A protein surface that mixes exposed hydrophobic side chains with charged ones poses a chemical problem: a binder must shield the greasy parts from water without stranding a charge, its own or its partner's. The surface here belongs to a NifU N-terminal domain-containing protein of the NIF iron-sulfur cluster assembly system, from Pediococcus stilesii. All structures and outcomes are computed rather than measured, with each effect judged by comparing predicted interfaces.

Target sequence: MLESYTHQVELRNVECGDSFQVFALVEERQIKKISFVGEGCIISKASASMMIDSIHGTKIENIQKQVENFQNMILNKPFDENSLGDLVAFKSLNQFPTRVRCGMLPWHALIQILEEINE

Starting design, a helical minibinder of 64 residues: SVEALFAAASPAEQARLRRNVPDMKEYREMAIREGLSRDEIMFIYNVLAAKYGKDLADIFLHGQ

Mutations always refer to the binder. Each variant is built on and compared with the running best, which at first is the starting design.

The first variant combines E26Q and E40P. E26, in helix 2, has no steady contact with the target, while E40, in helix 3, lies against target F96 and R99 and forms a salt bridge with that arginine. The result is a large predicted loss. No reliable binding mode emerges. Proline is the likelier culprit, since it removes the charge and disrupts helical hydrogen bonding, but the mutations are not tested separately.

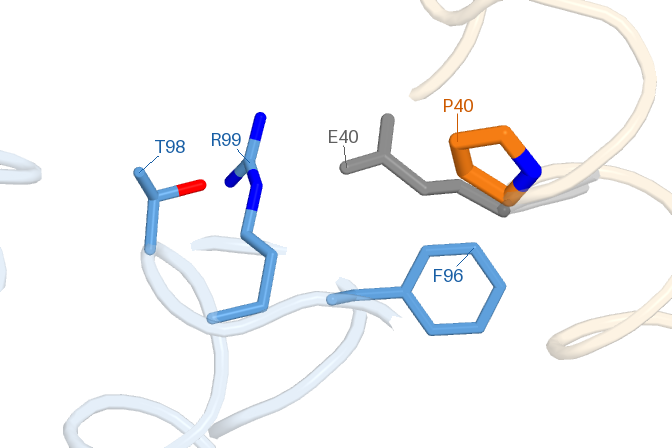
E40P near target F96, T98 and R99, with the old side chain in gray, the new one in orange and target residues in blue. Each close-up shows one of several predicted models, with close polar atoms joined by dashes; the text goes by what most predictions agree on, which may be fewer bonds.

F43M replaces a helix 3 phenylalanine that nestles among target F90, S92, L93 and F96. Predicted affinity is much lower. Methionine only grazes target I43, A89, S92 and L93, which suggests that a slender, flexible chain cannot fill the space as a broad ring does.

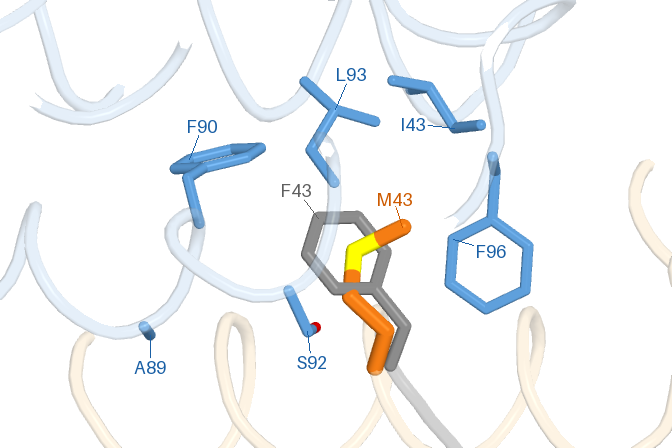
F43M among target I43, A89, F90, S92, L93 and F96.

Next come L36D and V47M. L36, in the loop between helices 2 and 3, rests on target I42 and R99, and V47, in helix 3, meets target M50, A89 and F90. The pair is computed to be strongly unfavorable, and the binder's placement becomes uncertain. Aspartate may put a charge against the target's isoleucine, or methionine may fit its patch poorly.

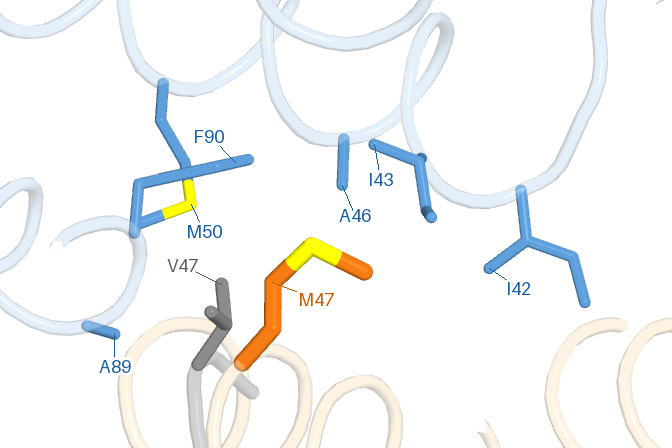
V47M with target I42, I43, A46, M50, A89 and F90.

F43L and I44V shrink the ring beside target F90 and F96 and a helix 3 isoleucine that covers target I42 and I43. This variant underperforms in silico. L43 keeps target L93 and F96 but lets go of F90 and S92, and V44 reaches only target I42. Both stay hydrophobic, so reduced coverage is the probable cost.

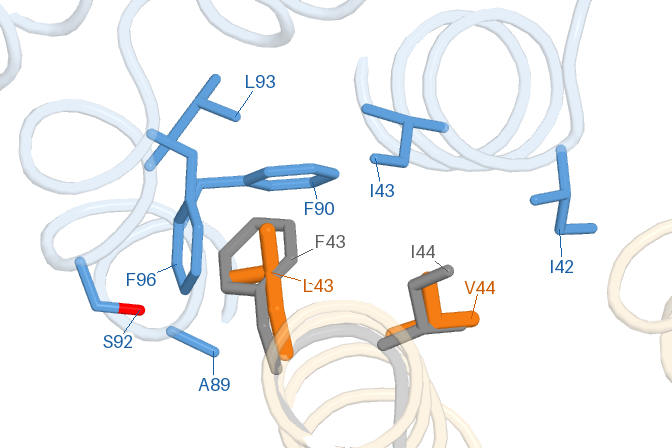
F43L and I44V with target I42, I43, A89, F90, S92, L93 and F96.

M30F alters a helix 2 residue lying on target I42 and K45, while E40K reverses the charge paired with target R99. Together they are predicted to be very harmful, leaving no dependable model of the complex. Lysine would be expected to repel the arginine, though a rigid ring at position 30 could also crowd the interface.

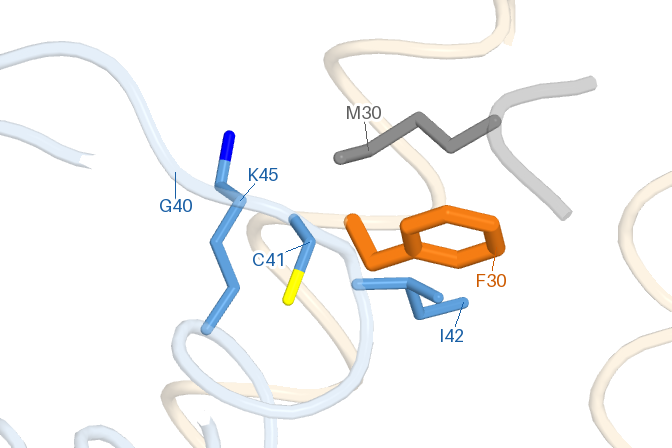
M30F, laid onto the earlier design's pose, near target G40, C41, I42 and K45.

L36E and D39L change the loop leucine on target I42 and R99 and a helix 3 aspartate touching target F96. A predicted loss follows. E36 forms a salt bridge with target R99 but gives up I42, L39 still touches target F96, and binder E34 no longer leans on target C41. An exposed ion pair may be poor compensation for lost hydrophobic packing, although D39L could contribute.

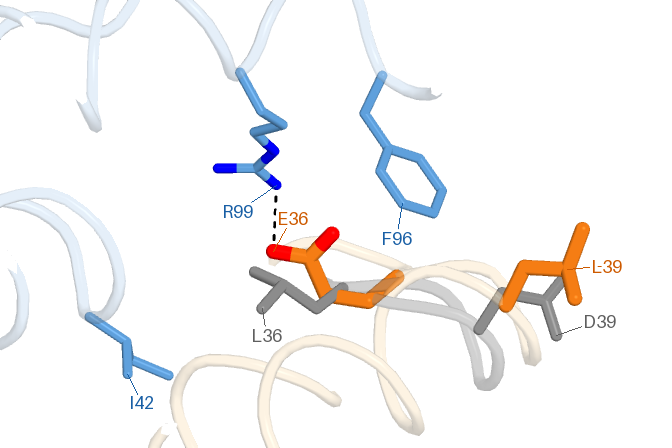
L36E and D39L beside target I42, F96 and R99.

Y27W enlarges a helix 2 aromatic residue that sits on target I42. It is predicted to be harmless but no real help, so the tyrosine stays. Tryptophan extends to target K45 and A46 as well. There seems to be room here, but touching more residues need not improve a design.

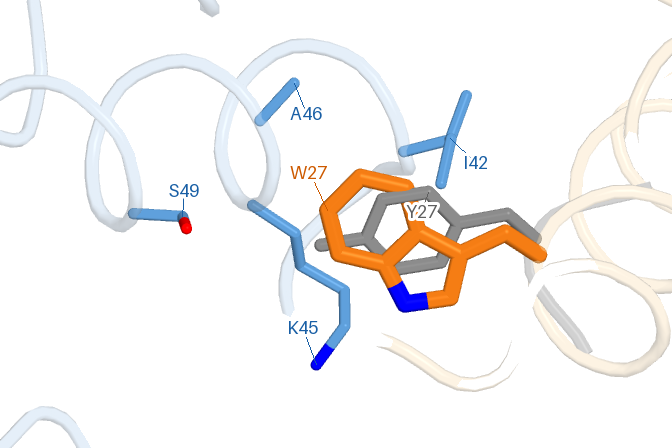
Y27W with target I42, K45, A46 and S49.

A31R and I44K introduce positive charges in place of a helix 2 alanine that just brushes target I42 and the isoleucine covering target I42 and I43. The variant badly underperforms in silico and has no trustworthy docked arrangement. Either charge would probably have to shed water beside hydrocarbon that offers nothing in return.

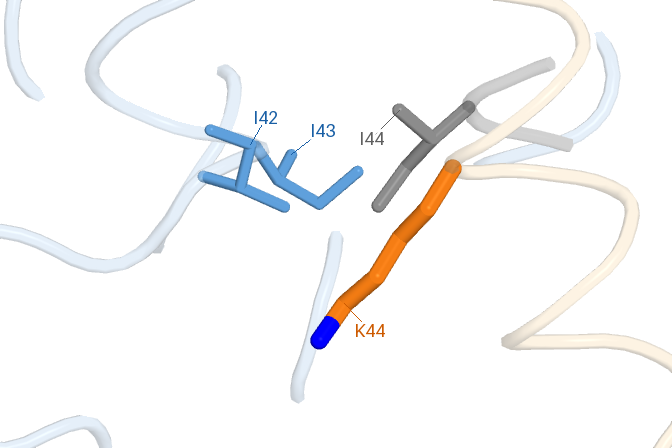
I44K beside target I42 and I43.

F60H changes a helix 4 phenylalanine that also presses on target I42. This mutation alone brings a large predicted loss, and the binder finds no convincing position. The smaller, more polar histidine may cover the isoleucine poorly or loosen the binder's own helical packing.

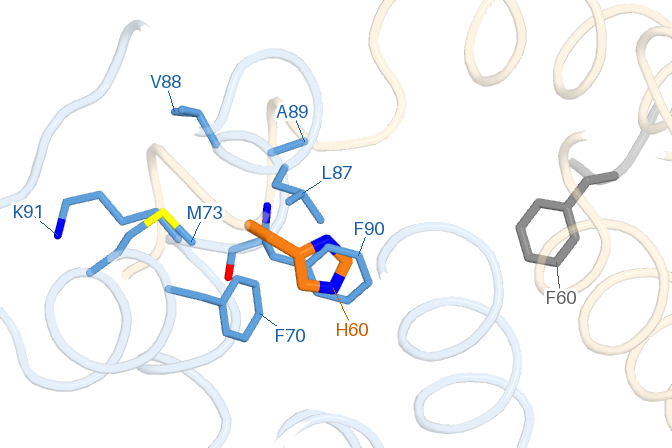
F60H, laid onto the earlier design's pose, with target F70, M73, L87, V88, A89, F90 and K91.

A8G, at a helix 1 position without steady target contact, accompanies another F43L, replacing the ring among target F90, S92, L93 and F96. Predicted affinity is lower. The binder shifts, G8 makes no lasting contact, and L43 again holds only target L93 and F96. Glycine may weaken its helix, but two losses sharing F43L point toward the missing ring.

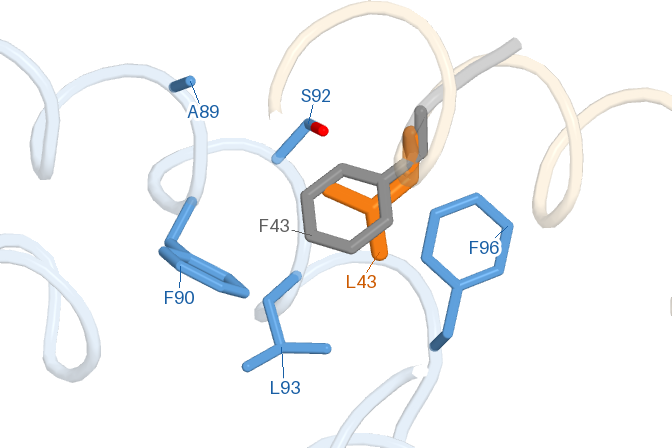
F43L among target A89, F90, S92, L93 and F96.

A31I puts a branched hydrophobic side chain where alanine skims target I42. It is computed to be favorable and becomes the running best. I31 now packs against target I42, while binder E26 and Y27 both gain contact with target K45, E26 through a salt bridge too. The benefit may come from the filled gap, a better-seated helix 2, or both.

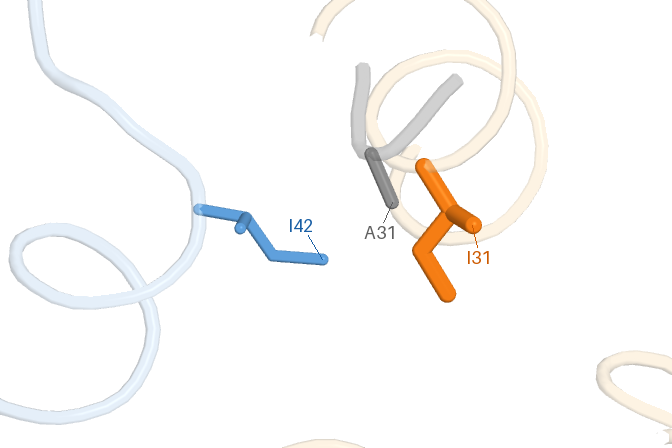
A31I beside target I42.

I44M and V47L follow, at the residue over target I42 and I43 and the one against target M50, A89 and F90. The pair outperforms the running best in silico and is carried forward with A31I. M44 touches only target I42 in this model, and L47 keeps the valine's partners, so the contacts do not explain the gain. Leucine may fit more snugly, and both new residues generally suit helices better than the beta-branched ones they replace.

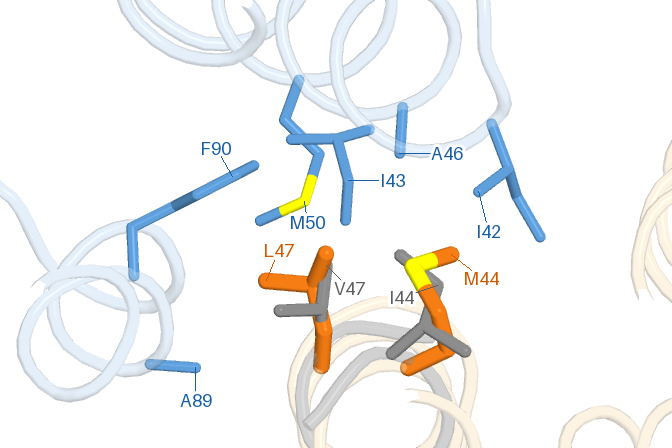
V47L and I44M with target I42, I43, A46, M50, A89 and F90.

L36I and E40I alter the leucine on target I42 and the glutamate that touches target F96 and pairs with R99. Predicted affinity is far lower, with no well-defined complex. Isoleucine at position 40 cannot form the salt bridge, and at position 36 its branching may suit the loop poorly. Every replacement of E40 so far accompanies a large predicted loss, though always alongside another mutation.

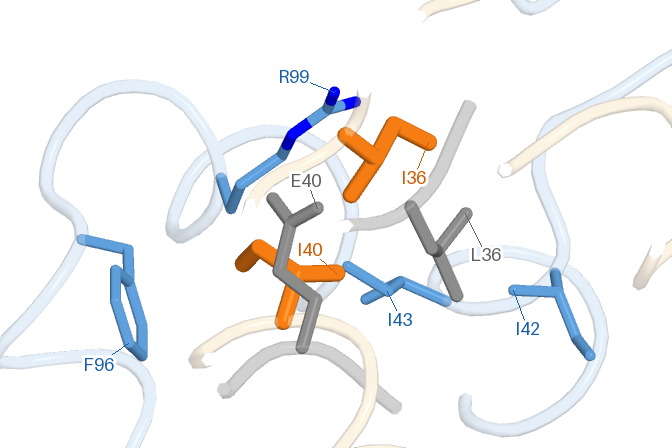
E40I and L36I near target I42, I43, F96 and R99.

M44I restores the original residue over target I42, and L47K replaces the leucine against target M50, A89 and F90. The combination is computed to be highly unfavorable, and no credible binding geometry remains. Because I44 is present in an earlier running best, suspicion falls on the lysine, which would carry a charge into a nonpolar patch.

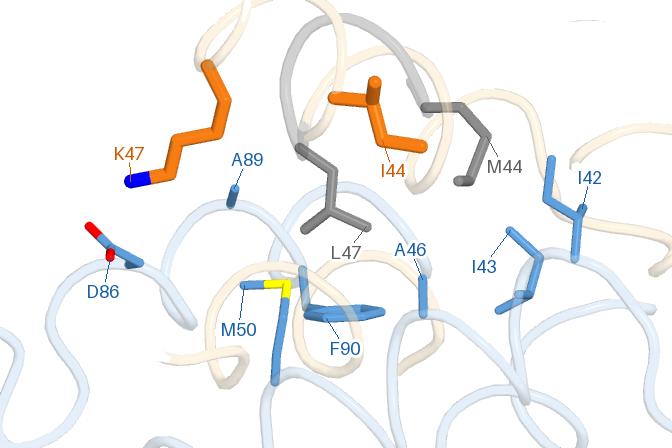
L47K and M44I, laid onto the earlier design's pose, with target I42, I43, A46, M50, D86, A89 and F90.

P22R and I31A both lie in helix 2. P22 has no steady target contact, and in the current running best neither does I31. The pair gives a predicted gain and takes over as the running best, retaining M44 and L47. R22 stays clear of the target, A31 lightly touches target I42, and binder E26 loses its packing against target K45. These contacts do not account for the result. Removing proline may steady the helix, and I31 may have become dispensable after the helix 3 mutations.

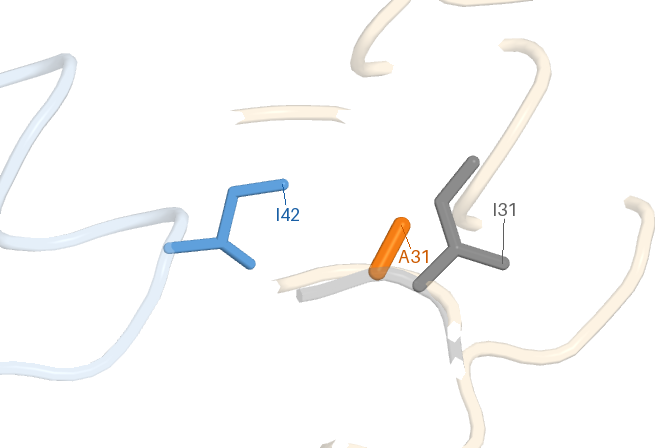
I31A beside target I42.

D39L and F43H replace the aspartate on target F96 and the phenylalanine now surrounded by target I43, F90, S92, L93 and F96. They are predicted to be very harmful. L39 still meets target F96, and H43 hydrogen-bonds to target S92 but loses target I43 and F90. Binder L47 slips off target M50, while binder E34 gains a salt bridge with target R99. The new polar contacts apparently cannot replace hydrophobic packing, although D39L may share the blame.

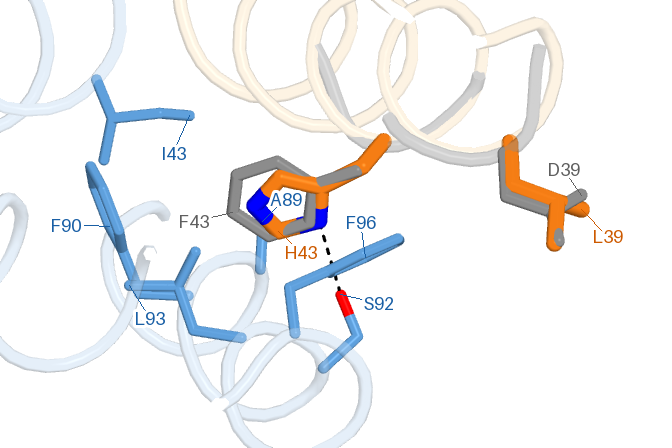
F43H and D39L with target I43, A89, F90, S92, L93 and F96.

The overall best design carries P22R, I44M and V47L, with position 31 back at alanine. Its interface is confidently modelled, and it represents a large predicted gain over the start.

Final design: SVEALFAAASPAEQARLRRNVRDMKEYREMAIREGLSRDEIMFMYNLLAAKYGKDLADIFLHGQ

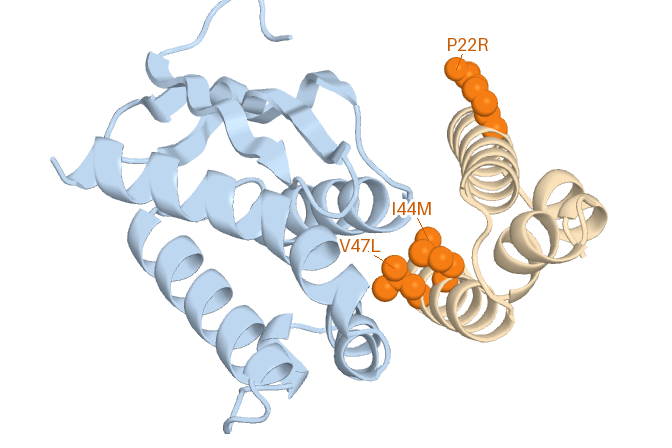
The final complex, with the target in pale blue, the binder in pale orange and side chains that differ from the start as orange spheres.

The predictions favor a binder that encloses target I42, here with Y27, M30, L36 and M44, while E34 hydrogen-bonds to that isoleucine's backbone. They favor phenylalanine at binder position 43, against target F90, L93 and F96, and also at position 60. Positions 44 and 47 fare best as methionine and leucine together, with L47 covering target M50, A89 and F90. Position 27 accepts either tyrosine or tryptophan, and position 31 can be alanine or isoleucine depending on context.

Around this hydrophobic center, the favored design pairs binder E40 with target R99, binder E26 with target K45, and binder K51 with target D53, though no variant tests any of these bridges alone. The predictions argue against putting charges into the nonpolar patches, shrinking or polarizing the two phenylalanines, placing proline within helix 3, or trading hydrophobic packing for an extra hydrogen bond or salt bridge.